Mutation trials on a minibinder for a Bacillota polyketide cyclase family protein

The starting design is a helical minibinder of 85 residues, set against a Bacillota protein of the polyketide cyclase/dehydrase and lipid transport family. Nothing here is measured: all structures and outcomes are computed predictions.

Target sequence: MELTNTKAFPFTIDTAWQALHKTSSLNVEPGSKVEIISDTEWKAHVLDTAGKEISCTHYTATFDEEKKIVTVEGVSNKKHVHDFIYLGLSKIDENHVELKVDMEINLGIHLIARAIAPFIKKHAENIIMQEIFNNFEAICTGNEVKPISQEELDSLAKEAMAKHFSK

Starting design: SRYIEAFIAYFFLFVDSDKILEKVASEIRKDIRKLPSKEARIELIADIKAELFEIIDNYLESDKQKKKAKKNVNKFIKLLKKAVN

Modelled complex:
């Protein structure tokens, strides 16, 4: 499943690029515990409601300083779960940048995800991209990153699917 | 990712149309029929069911919701089984 969005922000290129170096804070899996390994490596431990680990994804970030591109690869311990995130930064003017986000999400049940994508993709894209953009803005302004909680994600997914199937 | 799995869980909770379940199942049956044996087809369907039940158990809030969603998954699995023979 491929997701893409672009947004403009009122920051300098240097501020925005420094914010992208806090990559583990940009896309936080709801209900996960983050284990920082280095500036370019972290693990997301996804937990159930009892605190038991459901899965673990190992993230690696690569920085192209010249092109202002961050590429993130996530490899899960769940079979066939592999994620790619591309973050591209472009200068609009001295005080404005554009952030492009491209994601490829590969699920262990890719047949199901492909078949139901017409019903879920746009809703999931809106939530995920808004989360990344909000976290980026928080870092650029020196504010605390406030990731969406598991409860908030569940409420949004519940509302979207309820509305889709109601008249 | 957790975002997509949450939406899969709530899709099966709220889907109330056998026509939608059939439309989704028919797409997947095409891939099941590509498998060379009845045994391989049965195994893939069992794997799909197990993964969907795991997603439902991890993301839905109550036992009532889980039971309703699993009932819809069982309907869906029955539709997939048409590709076994």

The binder's first helix runs between target helices, presenting Tyr3, Ile4, Phe7, Tyr10, Phe11 and Phe14 to a largely hydrophobic surface, while its Arg2 reaches the target loop around Glu29. The second and third helices cover the area around target Ile112. This design is the first baseline, and each trial mutates the baseline and is compared with it. Only improvements are carried forward.

In trial 1, Phe11Leu renders the binder neither more nor less potent in predicted binding. The smaller side chain keeps target Ile116 and Phe165 but loses Phe119, while binder Ile4 picks up target Ile120. An aliphatic group seems adequate here, perhaps helped by repacking. The baseline keeps Phe11.

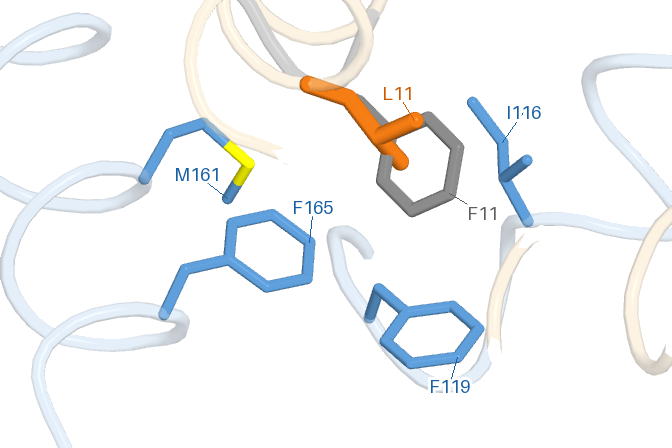
Phe11Leu, with the old side chain gray, the new one orange, and target Ile116, Phe119 and Phe165 blue. Here and below, any dashes link polar atoms that lie close in one sampled model; some don't hold up in repeat predictions, and the text doesn't count them.

Trial 2 combines Arg2Glu, Tyr3Arg and Ile20Phe, and there is reason to expect weaker binding. Binder Glu2 gives up arginine's hydrogen bonds and, though it gains one to target Ser55, sits near the like charge of target Glu29. Binder Arg3 loses tyrosine's contacts with target Ile127 and Leu153, while Phe20 keeps isoleucine's partners. Repulsion and lost packing are plausible causes, but cannot be separated.

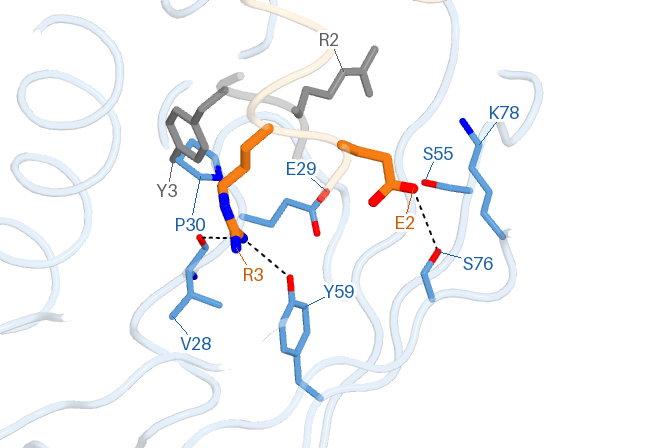
Arg2Glu and Tyr3Arg, with target Val28, Glu29, Pro30 and Ser55.

Once Ile28Val is in place, in trial 3, the binder is predicted to bind about as before. Shortening this second-helix residue preserves contact with target Leu111 and Ile112 and drops target Ala115, apparently a dispensable partner for it.

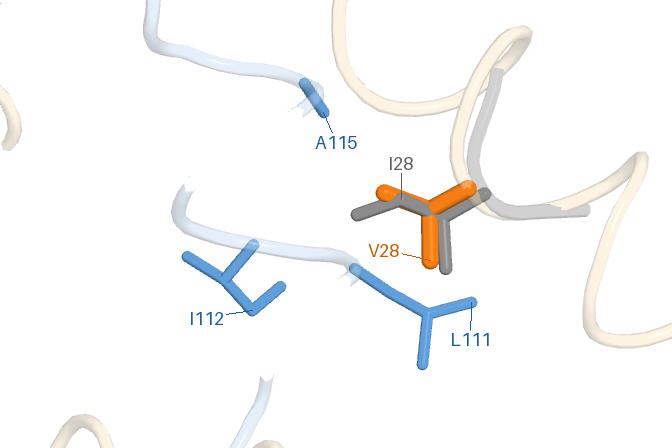
Ile28Val beside target Leu111, Ile112 and Ala115.

With Ile4Tyr engineered in for trial 4, the target is expected to find the binder an essentially unchanged partner. Tyrosine retains target Met1, Ile105 and Leu107 and extends to Ile120, Ala124 and Ile128. There appears to be room for a ring, though the contacts do not explain why filling it brings no gain.

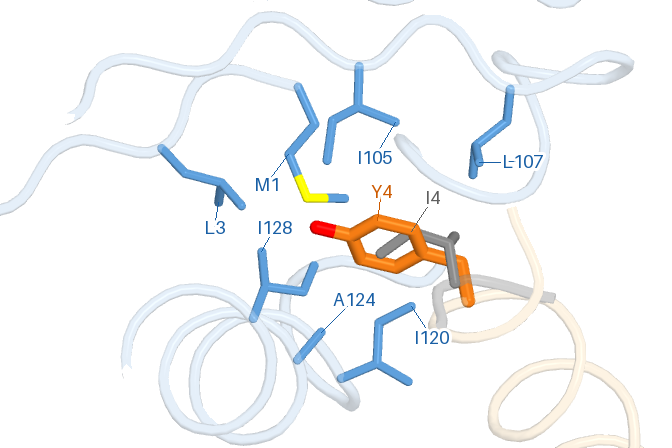
Ile4Tyr among target Met1, Ile105, Leu107, Ile120, Ala124 and Ile128.

When it comes to Ile4Asn, trial 5, predicted binding gets worse. Asparagine loses target Met1 and Ile105 and only grazes Leu107. Given that tyrosine is tolerated, this pocket probably needs nonpolar bulk that a short amide cannot supply.

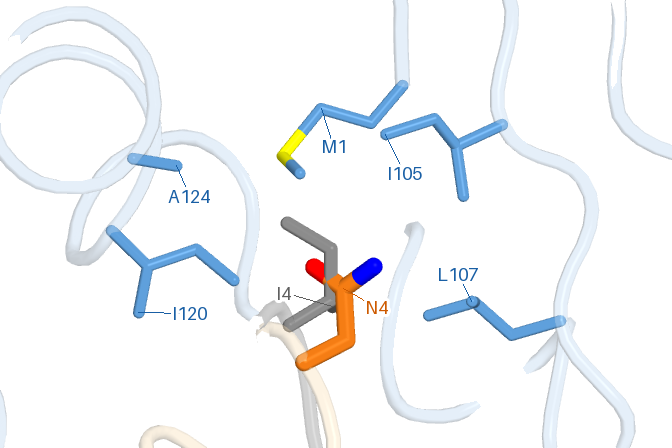
Ile4Asn with target Met1, Ile105 and Leu107.

In trial 6, Arg2Lys with Phe7Asp renders the binder far less potent in predicted binding. The variant cannot be placed reliably on the target, so its contacts are unknown. Binder Phe7 ordinarily lies among target Ile120, Ala124, Ile127 and Met161, where burying a carboxylate would likely be costly. Lysine may also fail to reproduce arginine's hydrogen bonds, so neither mutation takes sole blame.

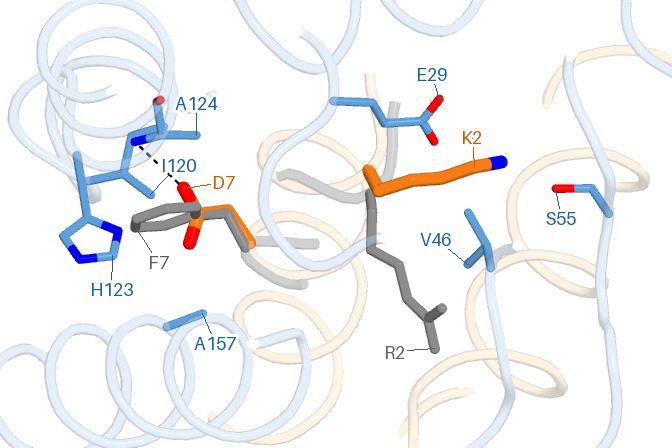
Arg2Lys and Phe7Asp, with target Glu29, Val46, Ile120, His123 and Ala124.

There is reason to expect that Gln65Glu, trial 7, makes binding stronger. Glutamine on the binder's fourth helix hardly reaches target Lys158, whereas glutamate forms a salt bridge with it. Adding a complementary charge at nearly the same size probably accounts for the gain. Glu65 joins the baseline.

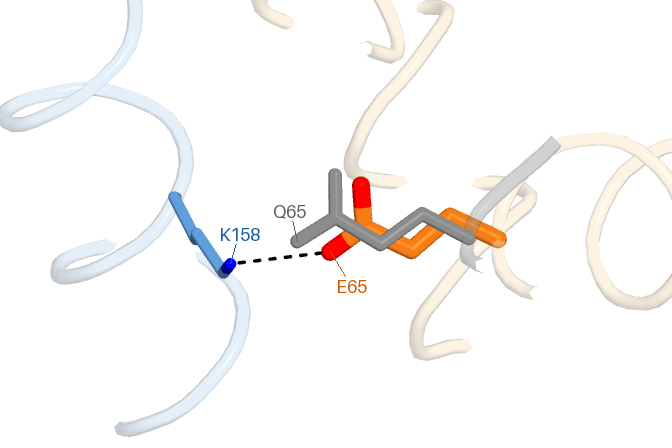
Gln65Glu and target Lys158.

Once Tyr3Arg is made alone, in trial 8, the binder is predicted to hold the target more loosely. Arginine gains salt bridges to target Glu29 and Glu131 and hydrogen bonds to Asn27 and the Val28 backbone, but leaves target Ile127. The bridge from binder Glu54 to target Lys78 also disappears. The new polar contacts seem a poor exchange for aromatic packing.

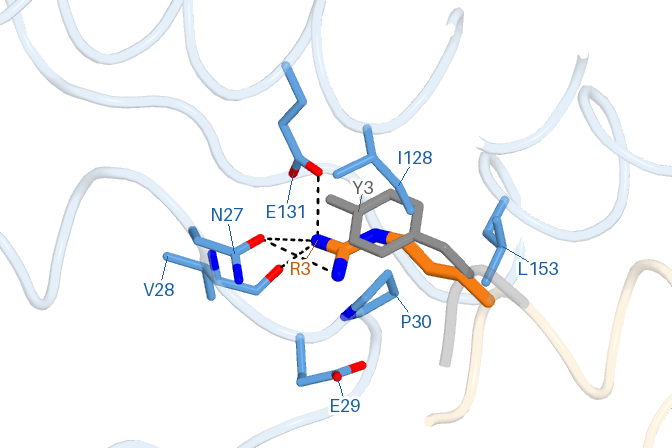
Tyr3Arg with target Asn27, Val28, Glu29 and Glu131.

If Val24Trp and Phe76Trp are built in, as in trial 9, the target is expected to find the binder a looser partner. On the binder's second helix, Trp24 adds target Ile112 to valine's contacts with Ala115 and Ile116, while on the fourth, Trp76 loses phenylalanine's contact with Ile112. Binder Phe11 and Ile28 also lose packing, suggesting that one or both large rings displace their neighbours.

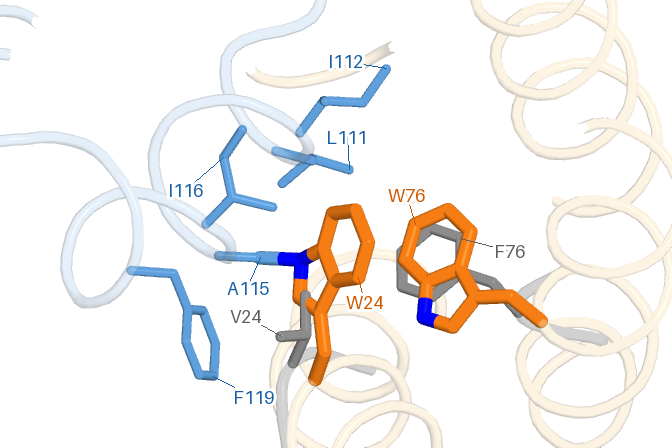
Val24Trp and Phe76Trp, with target Ile112, Ala115 and Ile116.

As for Phe14Lys with Ile28Val, trial 10, modelled binding gets worse. Binder Val28 again lets go of target Ala115, and Lys14 still lies against target Lys158, Met161, Ala162 and Phe165. Since Ile28Val alone is neutral in trial 3, lysine is the likelier cause: it replaces a ring with a positive charge beside hydrophobic residues and another lysine.

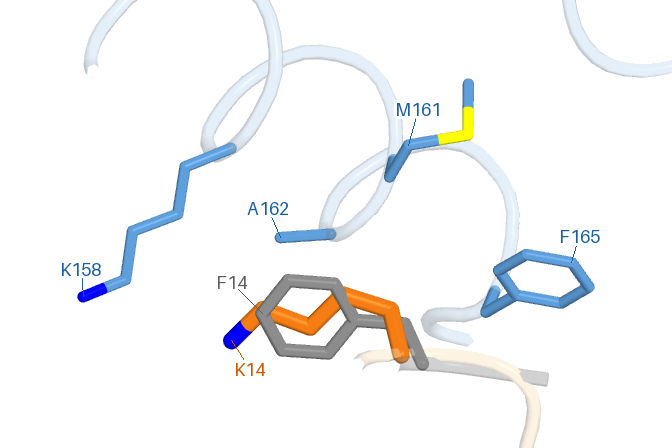
Phe14Lys against target Lys158, Met161, Ala162 and Phe165.

In trial 11, Tyr10Gln with Tyr59Ser renders the binder more potent in predicted binding. Binder Gln10 trades packing against target Asp154 for a hydrogen bond to its backbone. Binder loop residue 59 only brushes the target before and after. Elsewhere, binder Glu51 gains a salt bridge to target Lys78, and binder Asn58 a backbone hydrogen bond to target Gln150. The loop may settle more favorably, but neither mutation is isolated. Both enter the baseline.

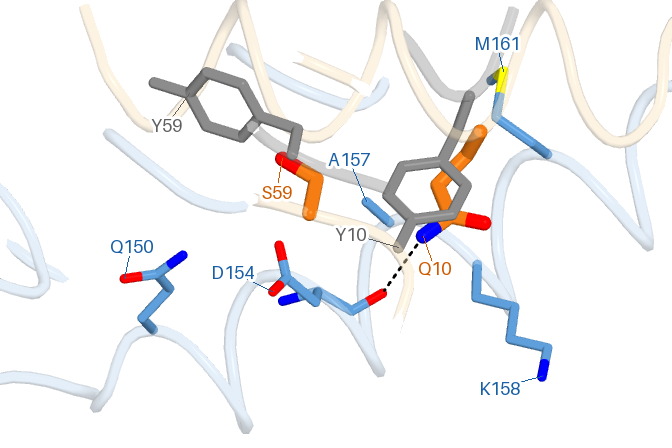
Tyr10Gln and Tyr59Ser, with target Gln150, Asp154, Lys158 and Met161.

Trial 12 brings Gln10Tyr, Glu51Tyr and Phe76Leu, and there is reason to expect stronger binding. Binder Tyr10 again rests against target Asp154. On the third helix, Tyr51 exchanges the bridge to target Lys78 for contact with target Ile109 and Ile112, while binder Leu76 withdraws from Ile112. Covering that hydrophobic patch with a ring is a plausible benefit, though the credit belongs to the set. All three are carried forward.

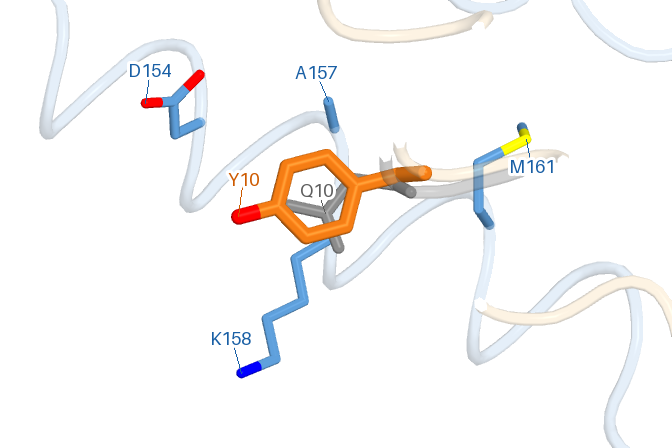
Gln10Tyr beside target Asp154, Ala157, Lys158 and Met161.

Once Arg2Tyr and Phe11Leu are introduced, in trial 13, the binder is predicted to bind far more loosely. Binder Tyr2 hydrogen-bonds to target Gln150 and Asp154 but abandons the target loop at Glu29 and Pro30. Binder Leu11 swaps target Ile116 for Ile120. Phe11Leu is neutral on the starting design, so suspicion falls mainly on losing arginine's hold on the loop.

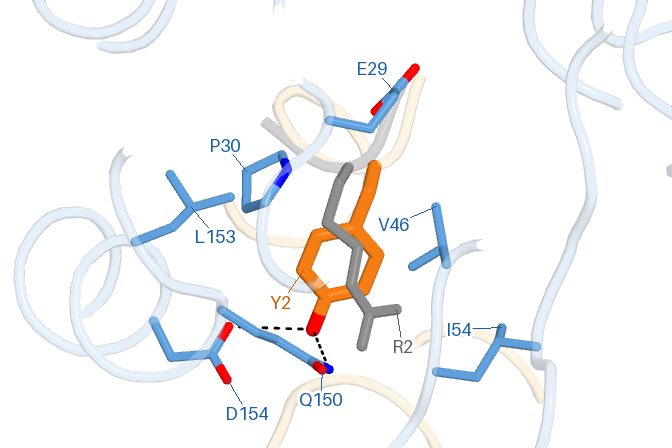
Arg2Tyr with target Glu29, Pro30, Gln150 and Asp154.

With Glu61Met engineered in for trial 14, the target is expected to find the binder a tighter partner. This loop residue merely skims target Lys158 before and Asp154 after, so its own contacts explain little. The benefit may be indirect: binder Tyr10 gains a hydrogen bond to target Asp154, binder Arg2 one to the target's Pro30 backbone, and binder Leu60 meets target Gln150. Met61 joins the baseline.

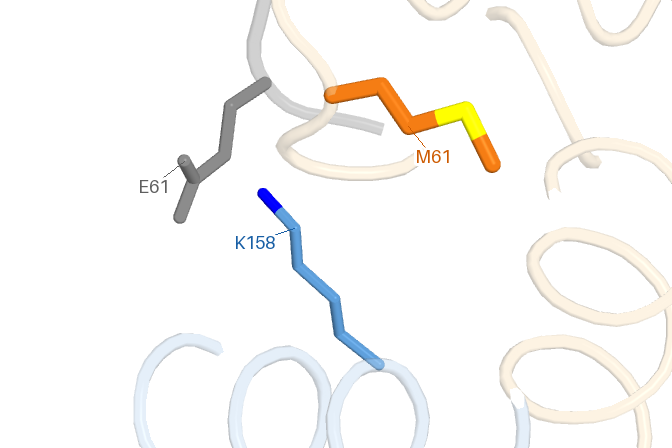
Glu61Met and target Lys158.

When it comes to Ile28Val on this baseline, trial 15, predicted binding stays about where it was. Valine keeps target Leu111 and trades Ala115 for Ile112, seemingly an even exchange of hydrophobic contact. The binder retains Ile28.

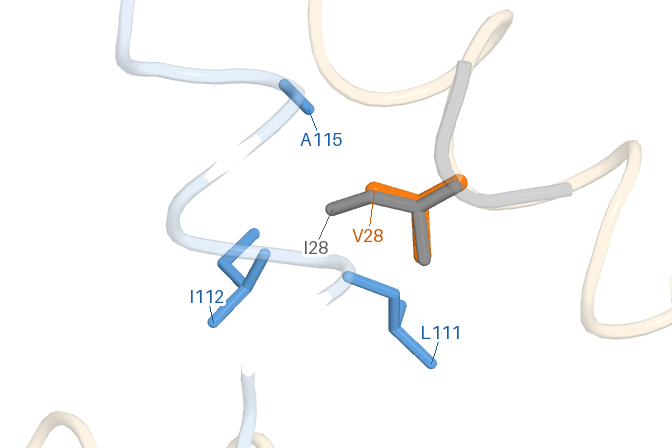
Ile28Val with target Leu111, Ile112 and Ala115.

In trial 16, Tyr10Phe leaves the binder's predicted potency about the same. The hydrogen bond to target Asp154 goes, but the ring still lies against target Asp154, Ala157, Lys158 and Met161. The hydroxyl appears to add little, making that bond an unlikely explanation for trial 14.

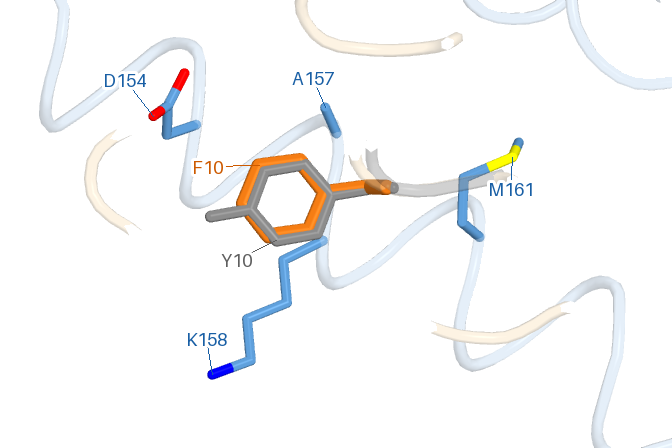
Tyr10Phe against target Asp154, Ala157, Lys158 and Met161.

Trial 17 combines Phe7Val, Glu27Ala and Ile28Val, and there is reason to expect binding that is neither stronger nor weaker. Binder Val7 keeps target Ile120, Ala124 and Met161 while losing His123, Ile127 and Ala157. Binder Ala27 still touches target Ala115, and Val28 repeats its earlier exchange. Position 7 seems able to shrink while staying nonpolar, at least in this combination. The baseline is unchanged.

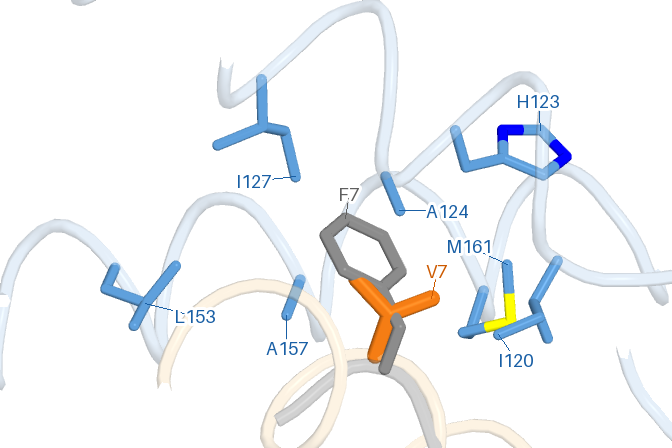
Phe7Val among target Ile120, His123, Ala124, Ile127, Ala157 and Met161.

The best design overall comes from trial 14, and differs from the start by Glu51Tyr, Tyr59Ser, Glu61Met, Gln65Glu and Phe76Leu. It is predicted to bind far better than the start, and its interface is modelled with confidence.

Final design: SRYIEAFIAYFFLFVDSDKILEKVASEIRKDIRKLPSKEARIELIADIKAYLFEIIDNSLMSDKEKKKAKKNVNKLIKLLKKAVN

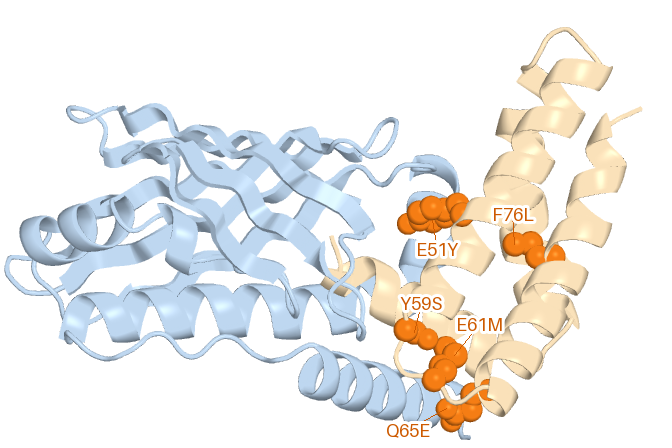
The whole final complex, with the target pale blue, the binder pale orange, and side chains that differ from the start as orange spheres.

For this target, the predictions favor an interface carried by a hydrophobic first helix, with arginine at binder position 2 reaching the target's Glu29 loop. Every variant replacing that arginine fares worse, though always alongside other mutations. Along the helix, they favor tyrosine at 3, isoleucine or tyrosine at 4, a nonpolar residue at 7 and phenylalanine at 14. Position 10 accepts tyrosine or phenylalanine, and glutamine in combination, while 11 accepts phenylalanine or, on the starting design, leucine.

Beyond that helix, the predictions favor glutamate at binder position 65 opposite target Lys158, methionine over glutamate at 61, and modest aliphatic side chains at 24 and 28. Binder Tyr51, Ser59 and Leu76 are supported only as parts of combinations. The changes to avoid are a short polar residue at 4, charges at 3 and probably at 7 and 14, and paired tryptophans at 24 and 76.